Editing an antibody against the XerC core-binding domain

The target is the core-binding domain of tyrosine recombinase XerC from Azotobacter vinelandii.

Target sequence: MQADLDAFLDHLRNERQVSQHTLDGYRRDLAKVHAHCEREGLDAWSALDAGRLRRLIARLHLQGHSSRSLARLLSALRGFYRYLL

Starting antibody Fv, numbered sequentially along each chain: VH: QVQLVESGGGVVRPGRSLRLSCAASGFTLRDHDMNWVRQAPGKGLEWVAYIINFEGDAYYRDSVKGRFTISRDDSKNTLYLQMNSLRTEDTAVYYCARDDPFEISDDYEAEAIDVWGLGTTVTVSS VL: DIVMTQSPLSLSVTPGEPASISCRSSQSLLKANGINYLDWYLQKPGHSPQLLIYLASYRFSGVPDRFSGSGSGTEYTLKISRVEAEDVGVYYCMQNEETSLTFGQGTKLEIK

Predicted complex (target, then binder):
Amino acid sequence: MQADLDAFLDHLRNERQVSQHTLDGYRRDLAKVHAHCEREGLDAWSALDAGRLRRLIARLHLQGHSSRSLARLLSALRGFYRYLL
Amino acid sequence: QVQLVESGGGVVRPGRSLRLSCAASGFTLRDHDMNWVRQAPGKGLEWVAYIINFEGDAYYRDSVKGRFTISRDDSKNTLYLQMNSLRTEDTAVYYCARDDPFEISDDYEAEAIDVWGLGTTVTVSS
Amino acid sequence: DIVMTQSPLSLSVTPGEPASISCRSSQSLLKANGINYLDWYLQKPGHSPQLLIYLASYRFSGVPDRFSGSGSGTEYTLKISRVEAEDVGVYYCMQNEETSLTFGQGTKLEIK
């Protein structure tokens, strides 16, 4: 799972020429998703379904993430899955 | 010099359409969440819509959902607001506004609107 | 939507005297991370708004230290320790927690 994240971030930097500030935001957001996948015992990105994602978002909101920050996290995650396909 | 300049405002009758443009200079528009905020004559500020950086997911105030569309053209570094089915209550100065993230900690960040455009006036009247 | 209520809606201040503006939210803007998702803006006459304070208490770059923000939960205050002529305008609070952003109705500050 981590290798896919690293490849995506390299893709953003090298092929889409994303600013370092935006890369850092994507890294932080996707790291939160990966950490929750590890806590749930998921070993592949394909195992993160809509129900699990909905529970993750609710958990992060309860931890103090704003709805705005979570909207950005979801946007980053959509970009990541598009890259994997 | 960071700058936002709106255009495309005018006077139209109810039910008509307008498209607003916001030309950005001094920064890459797709790297930022971008907003439209409006101000009716003699009234306060009212958020209209924003678009998430890069992937372009959009959010709207309830009163404009289905009528307004926020979008951007990254090749022109320009933000748009397509306004359909205009109503008299849509009469306002429309501002384009840039969000920046502020890192609070390794795990948290927040957004704040740090740059505002000059505004363009939309008047919807019979 | 989170409703933001400012008071007073207008105030008139002698130059050099302090000013205080209150903002109340219909829901708590304080999250479990200890952050209050509230920003303050100033719109000077004939100008676009400008950011003053973000996250309840942080001054934006270039904002004079006579401006300070405080409060938590549902109640917030913007203070100006000594009002100057260039502080004239309308002050807005804004909640920045939800995807649907909302402003207070504004507080007009004038010089006596």

All structures and binding outcomes here are computed predictions, not laboratory measurements.

1. Are heavy Asp31His, Phe54Met and Tyr59Met with light Glu98Gln worth keeping? Heavy Phe54 rests against target Arg16, Val18 and Thr22, and heavy Tyr59 against target Ala71; both acids only graze the target. Prediction: Not especially; binding barely changes, and the start remains the working design. Heavy His31 hydrogen-bonds to target Glu15 and Tyr26, and heavy Met54 meets target Phe8, Tyr26 and Gly79, but heavy Met59 loses contact. Gains and losses may cancel.

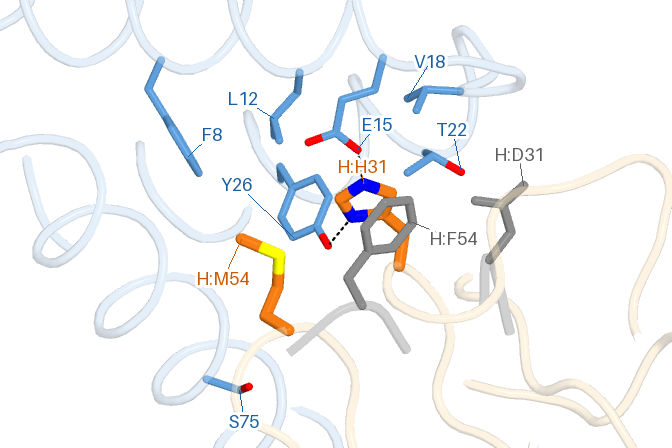
Heavy Phe54Met and Asp31His, with old side chains gray, new ones orange, and target residues including Phe8, Glu15 and Tyr26 blue. Throughout, dashed lines are the polar contacts of just the one model drawn; a bond that most other predictions lack is treated as absent in the text.

2. How would you categorise heavy Phe54Thr and Asp57Tyr with light Ala32Ser and Leu101Trp? Heavy Phe54 covers target Val18, heavy Asp57 bonds to target Ser75 and Arg78, light Ala32 meets target Gln63, and light Leu101 brushes target Arg68. Prediction: Affinity-neutral, and not kept. Heavy Thr54 hydrogen-bonds to target Ser75, heavy Tyr57 to target Arg82, and light Ser32 to target backbone, while light Trp101 touches target Arg68. These may only offset lost salt bridges, including that to target Arg78.

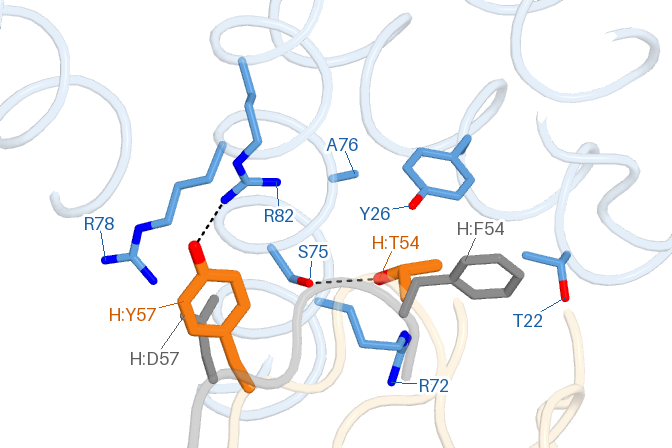
Heavy Phe54Thr and Asp57Tyr beside target Tyr26, Ser75, Arg78 and Arg82.

3. Is heavy Glu55Gln with light Asn96Gln and Glu97Ser a gain, a loss or neutral? Heavy Glu55 forms a salt bridge with target Arg82, light Asn96 hydrogen-bonds to target Arg68, and light Glu97 engages target His61 and Ser66 to Arg68. Prediction: A loss, so the variant is dropped. Heavy Gln55 reaches target Arg82 without charge pairing, light Gln96 loses its hydrogen bond, and light Ser97 keeps only a backbone bond. Weaker polar pairing probably contributes.

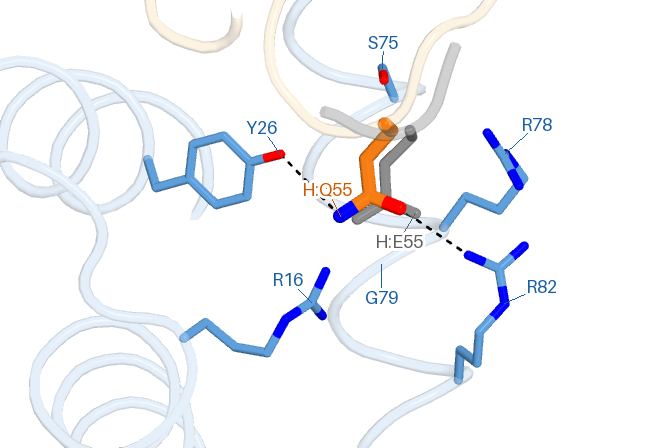
Heavy Glu55Gln near target Tyr26, Arg78 and Arg82.

4. What do heavy Glu55Tyr, Asp57Gln and Glu111Trp with light Tyr37Thr do to the interaction? The three acids pair with target Arg82, Arg78 and Arg72 respectively, and light Tyr37 lies against target Ser66. Prediction: They loosen it and are dropped. Heavy Tyr55 hydrogen-bonds to target Arg16, heavy Gln57 to target Arg78, and heavy Trp111 leans on target Arg72; light Thr37 scarcely makes contact. These uncharged contacts seem unable to replace three salt bridges.

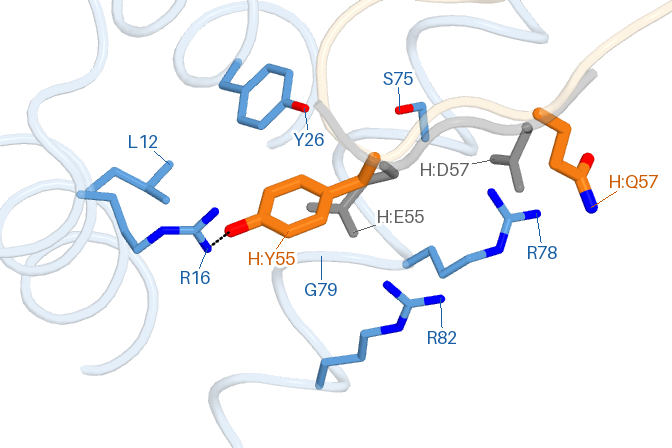
Heavy Glu55Tyr and Asp57Gln among target Arg16, Tyr26, Arg78 and Arg82.

5. Would heavy Asn53Asp, Phe102Tyr and Ala112Gly be worth adopting? Heavy Asn53 skims target Thr22, Tyr26, Arg72 and Ser75; the others make no lasting contact. Prediction: Not especially; binding is about the same, and the working design stands. Heavy Asp53 remains marginal and the other two stay off the target, which probably explains why little changes.

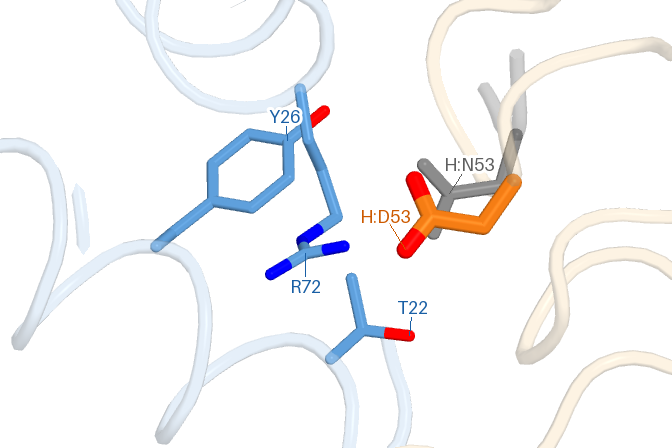
Heavy Asn53Asp near target Thr22, Tyr26 and Arg72.

6. Do heavy Ile52Gln and Tyr108His enhance affinity, reduce it or neither? Heavy Ile52 sits against target Ala71 and Ser75; heavy Tyr108 touches target His65 and hydrogen-bonds to the backbone of target Gln63. Prediction: Probably affinity-reducing, and not kept. Heavy Gln52 trades packing for hydrogen bonds to the same residues, and heavy His108 retains only target His65. The lost nonpolar packing or the missing tyrosine hydroxyl could be responsible.

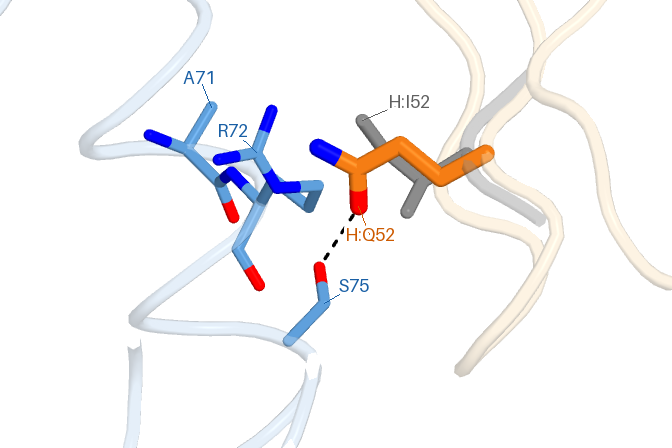
Heavy Ile52Gln beside target Ala71, Arg72 and Ser75.

7. Do heavy Asn53Asp, Phe102Tyr, Ile104Val and Ala112Gly bring a gain, a loss or neither? Of the old residues, only heavy Asn53 reaches the target, and faintly. Prediction: Probably a loss, and not kept. Heavy Asp53 pairs with target Arg72, while heavy Asp33 and light Asn96 lose bonds to target Arg68. Only heavy Ile104Val distinguishes this from variant 5, and it stays off the target, so the contacts offer no clear explanation.

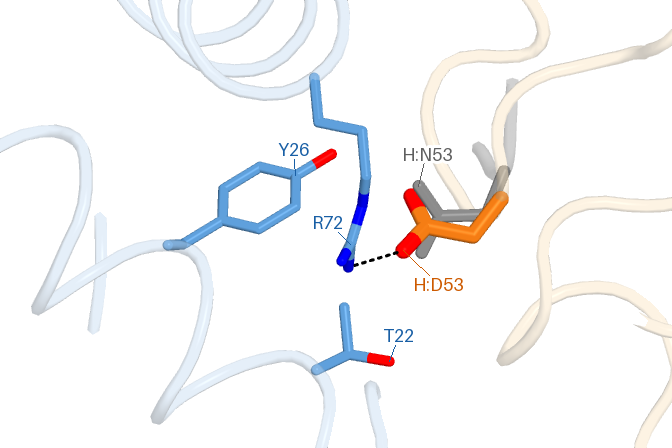
Heavy Asn53Asp in this variant, with target Thr22, Tyr26 and Arg72.

8. How do heavy Asp31Leu, Asp99Tyr and Glu103Gln with light Thr99Ser affect the interaction? Heavy Asp99 and Glu103 pair with target Arg68 and Arg28 respectively, heavy Asp31 grazes target Ser19 and Thr22, and light Thr99 meets target Ser67. Prediction: They loosen it and are dropped. The antibody shifts, heavy Leu31 meets target Val18 and Tyr26, and light Ser99 nearly loses contact. Heavy Tyr99 and Gln103 still touch their arginines, but losing charge attraction may be costly.

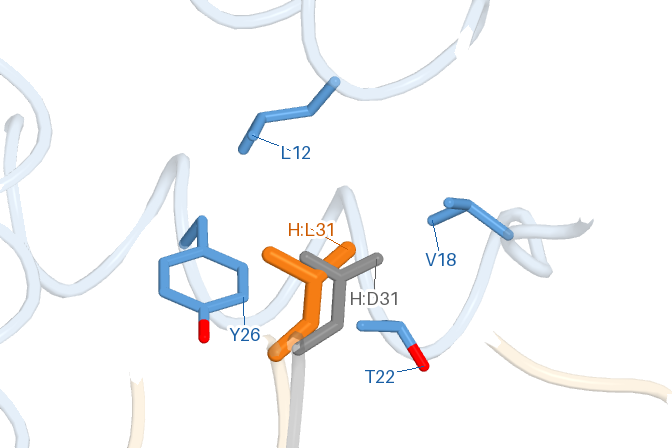
Heavy Asp31Leu near target Val18 and Tyr26, with the old binder overlaid on the new pose.

9. Should heavy Ile52Trp, Phe54Asn and Tyr108Leu be kept? The old residues contact, in turn, target Ala71 and Ser75; Arg16, Val18 and Thr22; and Gln63 and His65. Prediction: No, binding declines. Heavy Trp52 adds target Arg72 and heavy Asn54 makes several hydrogen bonds, but heavy Leu108 loses the bond to target Gln63. That loss, or giving up the nonpolar contact with target Val18, may outweigh the additions.

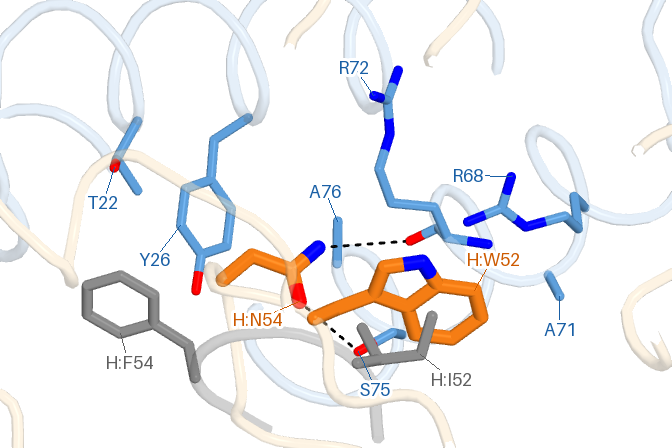
Heavy Phe54Asn and Ile52Trp among target Tyr26, Ala71, Arg72 and Ser75.

10. Which affinity category fits heavy Asp99Trp and Pro101Ala? Heavy Asp99 pairs with target Arg68, and heavy Pro101 rests on target His21. Prediction: Slightly affinity-reducing, and not kept. Heavy Trp99 lies against target Arg68, perhaps partly compensating for the salt bridge, while the smaller heavy Ala101 hardly reaches target His21.

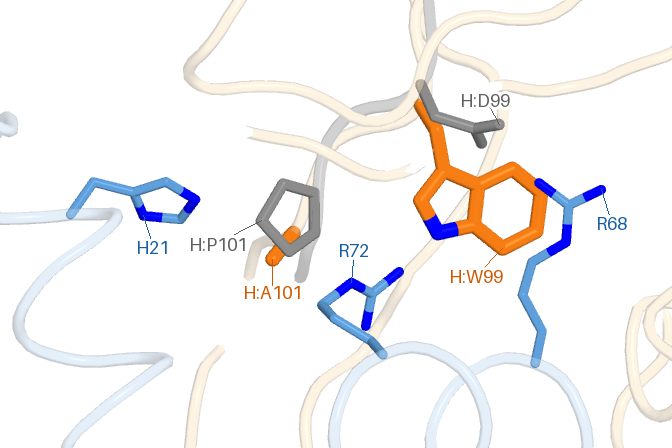
Heavy Asp99Trp and Pro101Ala near target His21, Arg68 and Arg72.

11. Is heavy Glu103Tyr with heavy Asp107Phe a gain, a loss or neutral? Heavy Glu103 pairs with target Arg28, and the backbone of heavy Asp107 bonds to target Lys32. Prediction: A gain, and this becomes the working design. Heavy Tyr103 lies against target Arg28, heavy Phe107 meets target Lys32 and His65, and heavy Ser105 adds a backbone bond to target Arg28. Rings may suit the long stems of these basic side chains, though neither edit is tested alone.

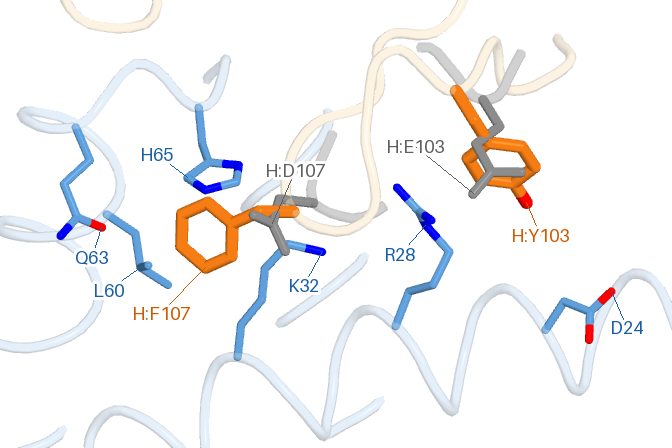
Heavy Asp107Phe and Glu103Tyr beside target Arg28, Lys32 and His65.

12. What happens to the interaction with heavy His32Asp and Asp57Ser? Heavy His32 touches target His21; heavy Asp57 bonds to target Ser75 and pairs with target Arg78. Prediction: It loosens, and the edits are dropped. Heavy Asp32 only brushes target His21, and heavy Ser57 makes just a hydrogen bond to target Arg78. Lost packing and lost charge pairing are both plausible causes.

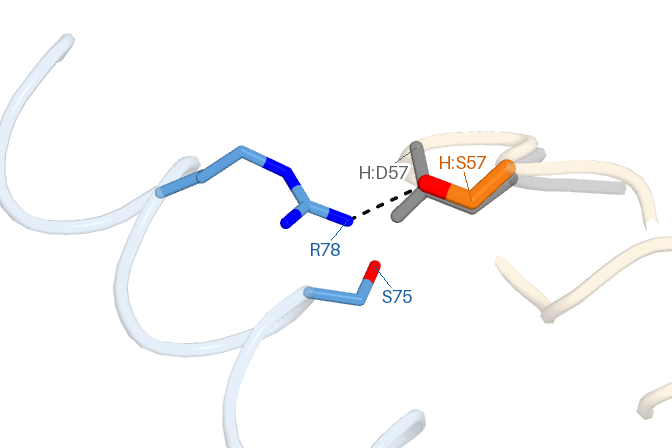
Heavy Asp57Ser beside target Ser75 and Arg78.

13. Are heavy Phe54Leu and Asp106Pro with light Thr99Ile worth keeping? In the working design, heavy Phe54 contacts target Leu12, Arg16, Val18, Thr22 and Tyr26, heavy Asp106 skims target Arg28, and light Thr99 touches target Ser67 and Arg68. Prediction: Yes, binding improves, and all three carry forward. Heavy Leu54 keeps that patch except target Leu12, and the backbone of heavy Pro106 bonds to target Arg28. Light Ile99 adds target Ala71 and a backbone bond to target Arg68. Better nonpolar fit and a stiffer loop may contribute.

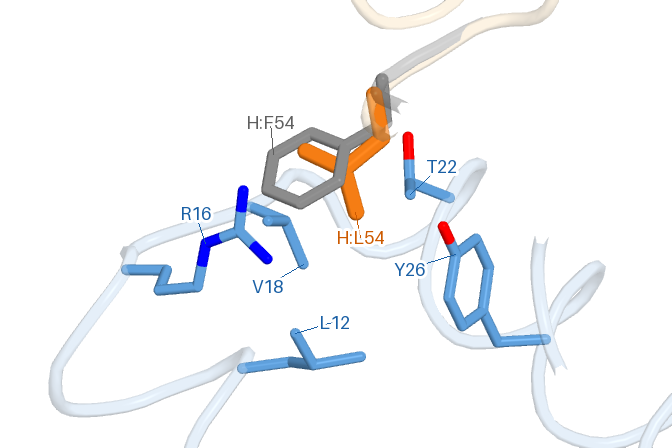
Heavy Phe54Leu among target Leu12, Arg16, Val18, Thr22 and Tyr26.

14. How would you categorise heavy Pro101Arg and Glu109Asp with light Lys31Gln and Glu97Leu? Heavy Pro101 touches target His21, heavy Glu109 pairs with target Arg28 and Lys32, light Lys31 meets target Gly64, and light Glu97 engages target His61, Ser66 and Ser67. Prediction: Affinity-enhancing, and all four are kept. Heavy Arg101 forms a salt bridge with target Asp29, a plausible benefit despite the nearby positive charge of target Arg72. Heavy Asp109 retains target Arg28, light Gln31 retains target Gly64, and light Leu97 keeps only its backbone bond to target Ser67. No single edit can be credited.

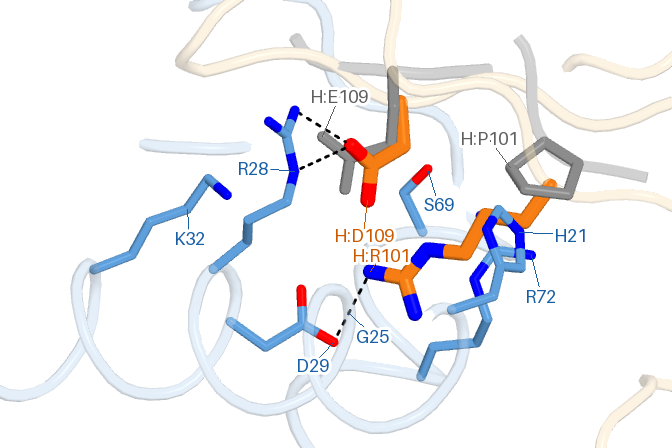
Heavy Glu109Asp and Pro101Arg near target Arg28, Asp29, Lys32 and Arg72.

Variant 14 is the best overall, combining the edits of variants 11, 13 and 14, and is predicted to bind far better than the start.

Final sequence: VH: QVQLVESGGGVVRPGRSLRLSCAASGFTLRDHDMNWVRQAPGKGLEWVAYIINLEGDAYYRDSVKGRFTISRDDSKNTLYLQMNSLRTEDTAVYYCARDDRFYISPFYDAEAIDVWGLGTTVTVSS VL: DIVMTQSPLSLSVTPGEPASISCRSSQSLLQANGINYLDWYLQKPGHSPQLLIYLASYRFSGVPDRFSGSGSGTEYTLKISRVEAEDVGVYYCMQNLEISLTFGQGTKLEIK

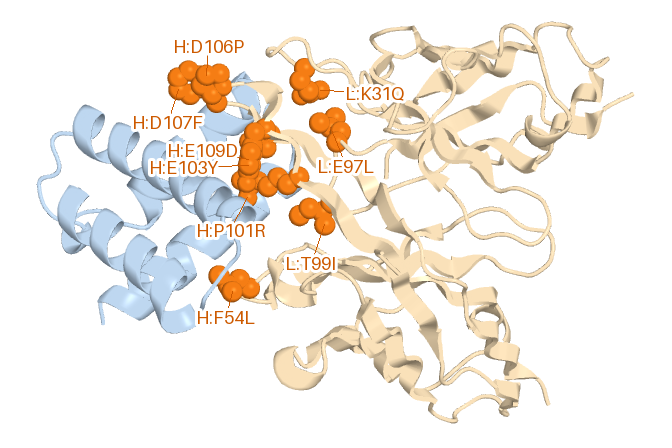
The final complex, with the target pale blue, the binder pale orange, and side chains that differ from the start as orange spheres.

What does this target want from a binder? The predictions favor acids facing its arginines: heavy Glu55 at target Arg82, heavy Asp57 at target Arg78, heavy Asp99 at target Arg68, heavy Asp33 and Glu111 at target Arg72, and heavy Asp109 at target Arg28. Heavy Arg101 supplies the opposite charge for target Asp29.

Around these pairs, they favor aliphatic side chains at heavy 52, heavy 54 and light 99, and tyrosines that both pack and hydrogen-bond to target backbone at heavy 103 and 108. Heavy Pro106 and Phe107 arrive in improved variants, but neither holds a steady contact in the final model.

The predictions discourage removing several salt bridges together, or replacing heavy Ile52 and Tyr108, and extra hydrogen bonds from polar residues at heavy 52 or 54 come with no improvement. Because every variant combines edits, these preferences for individual positions remain inferences.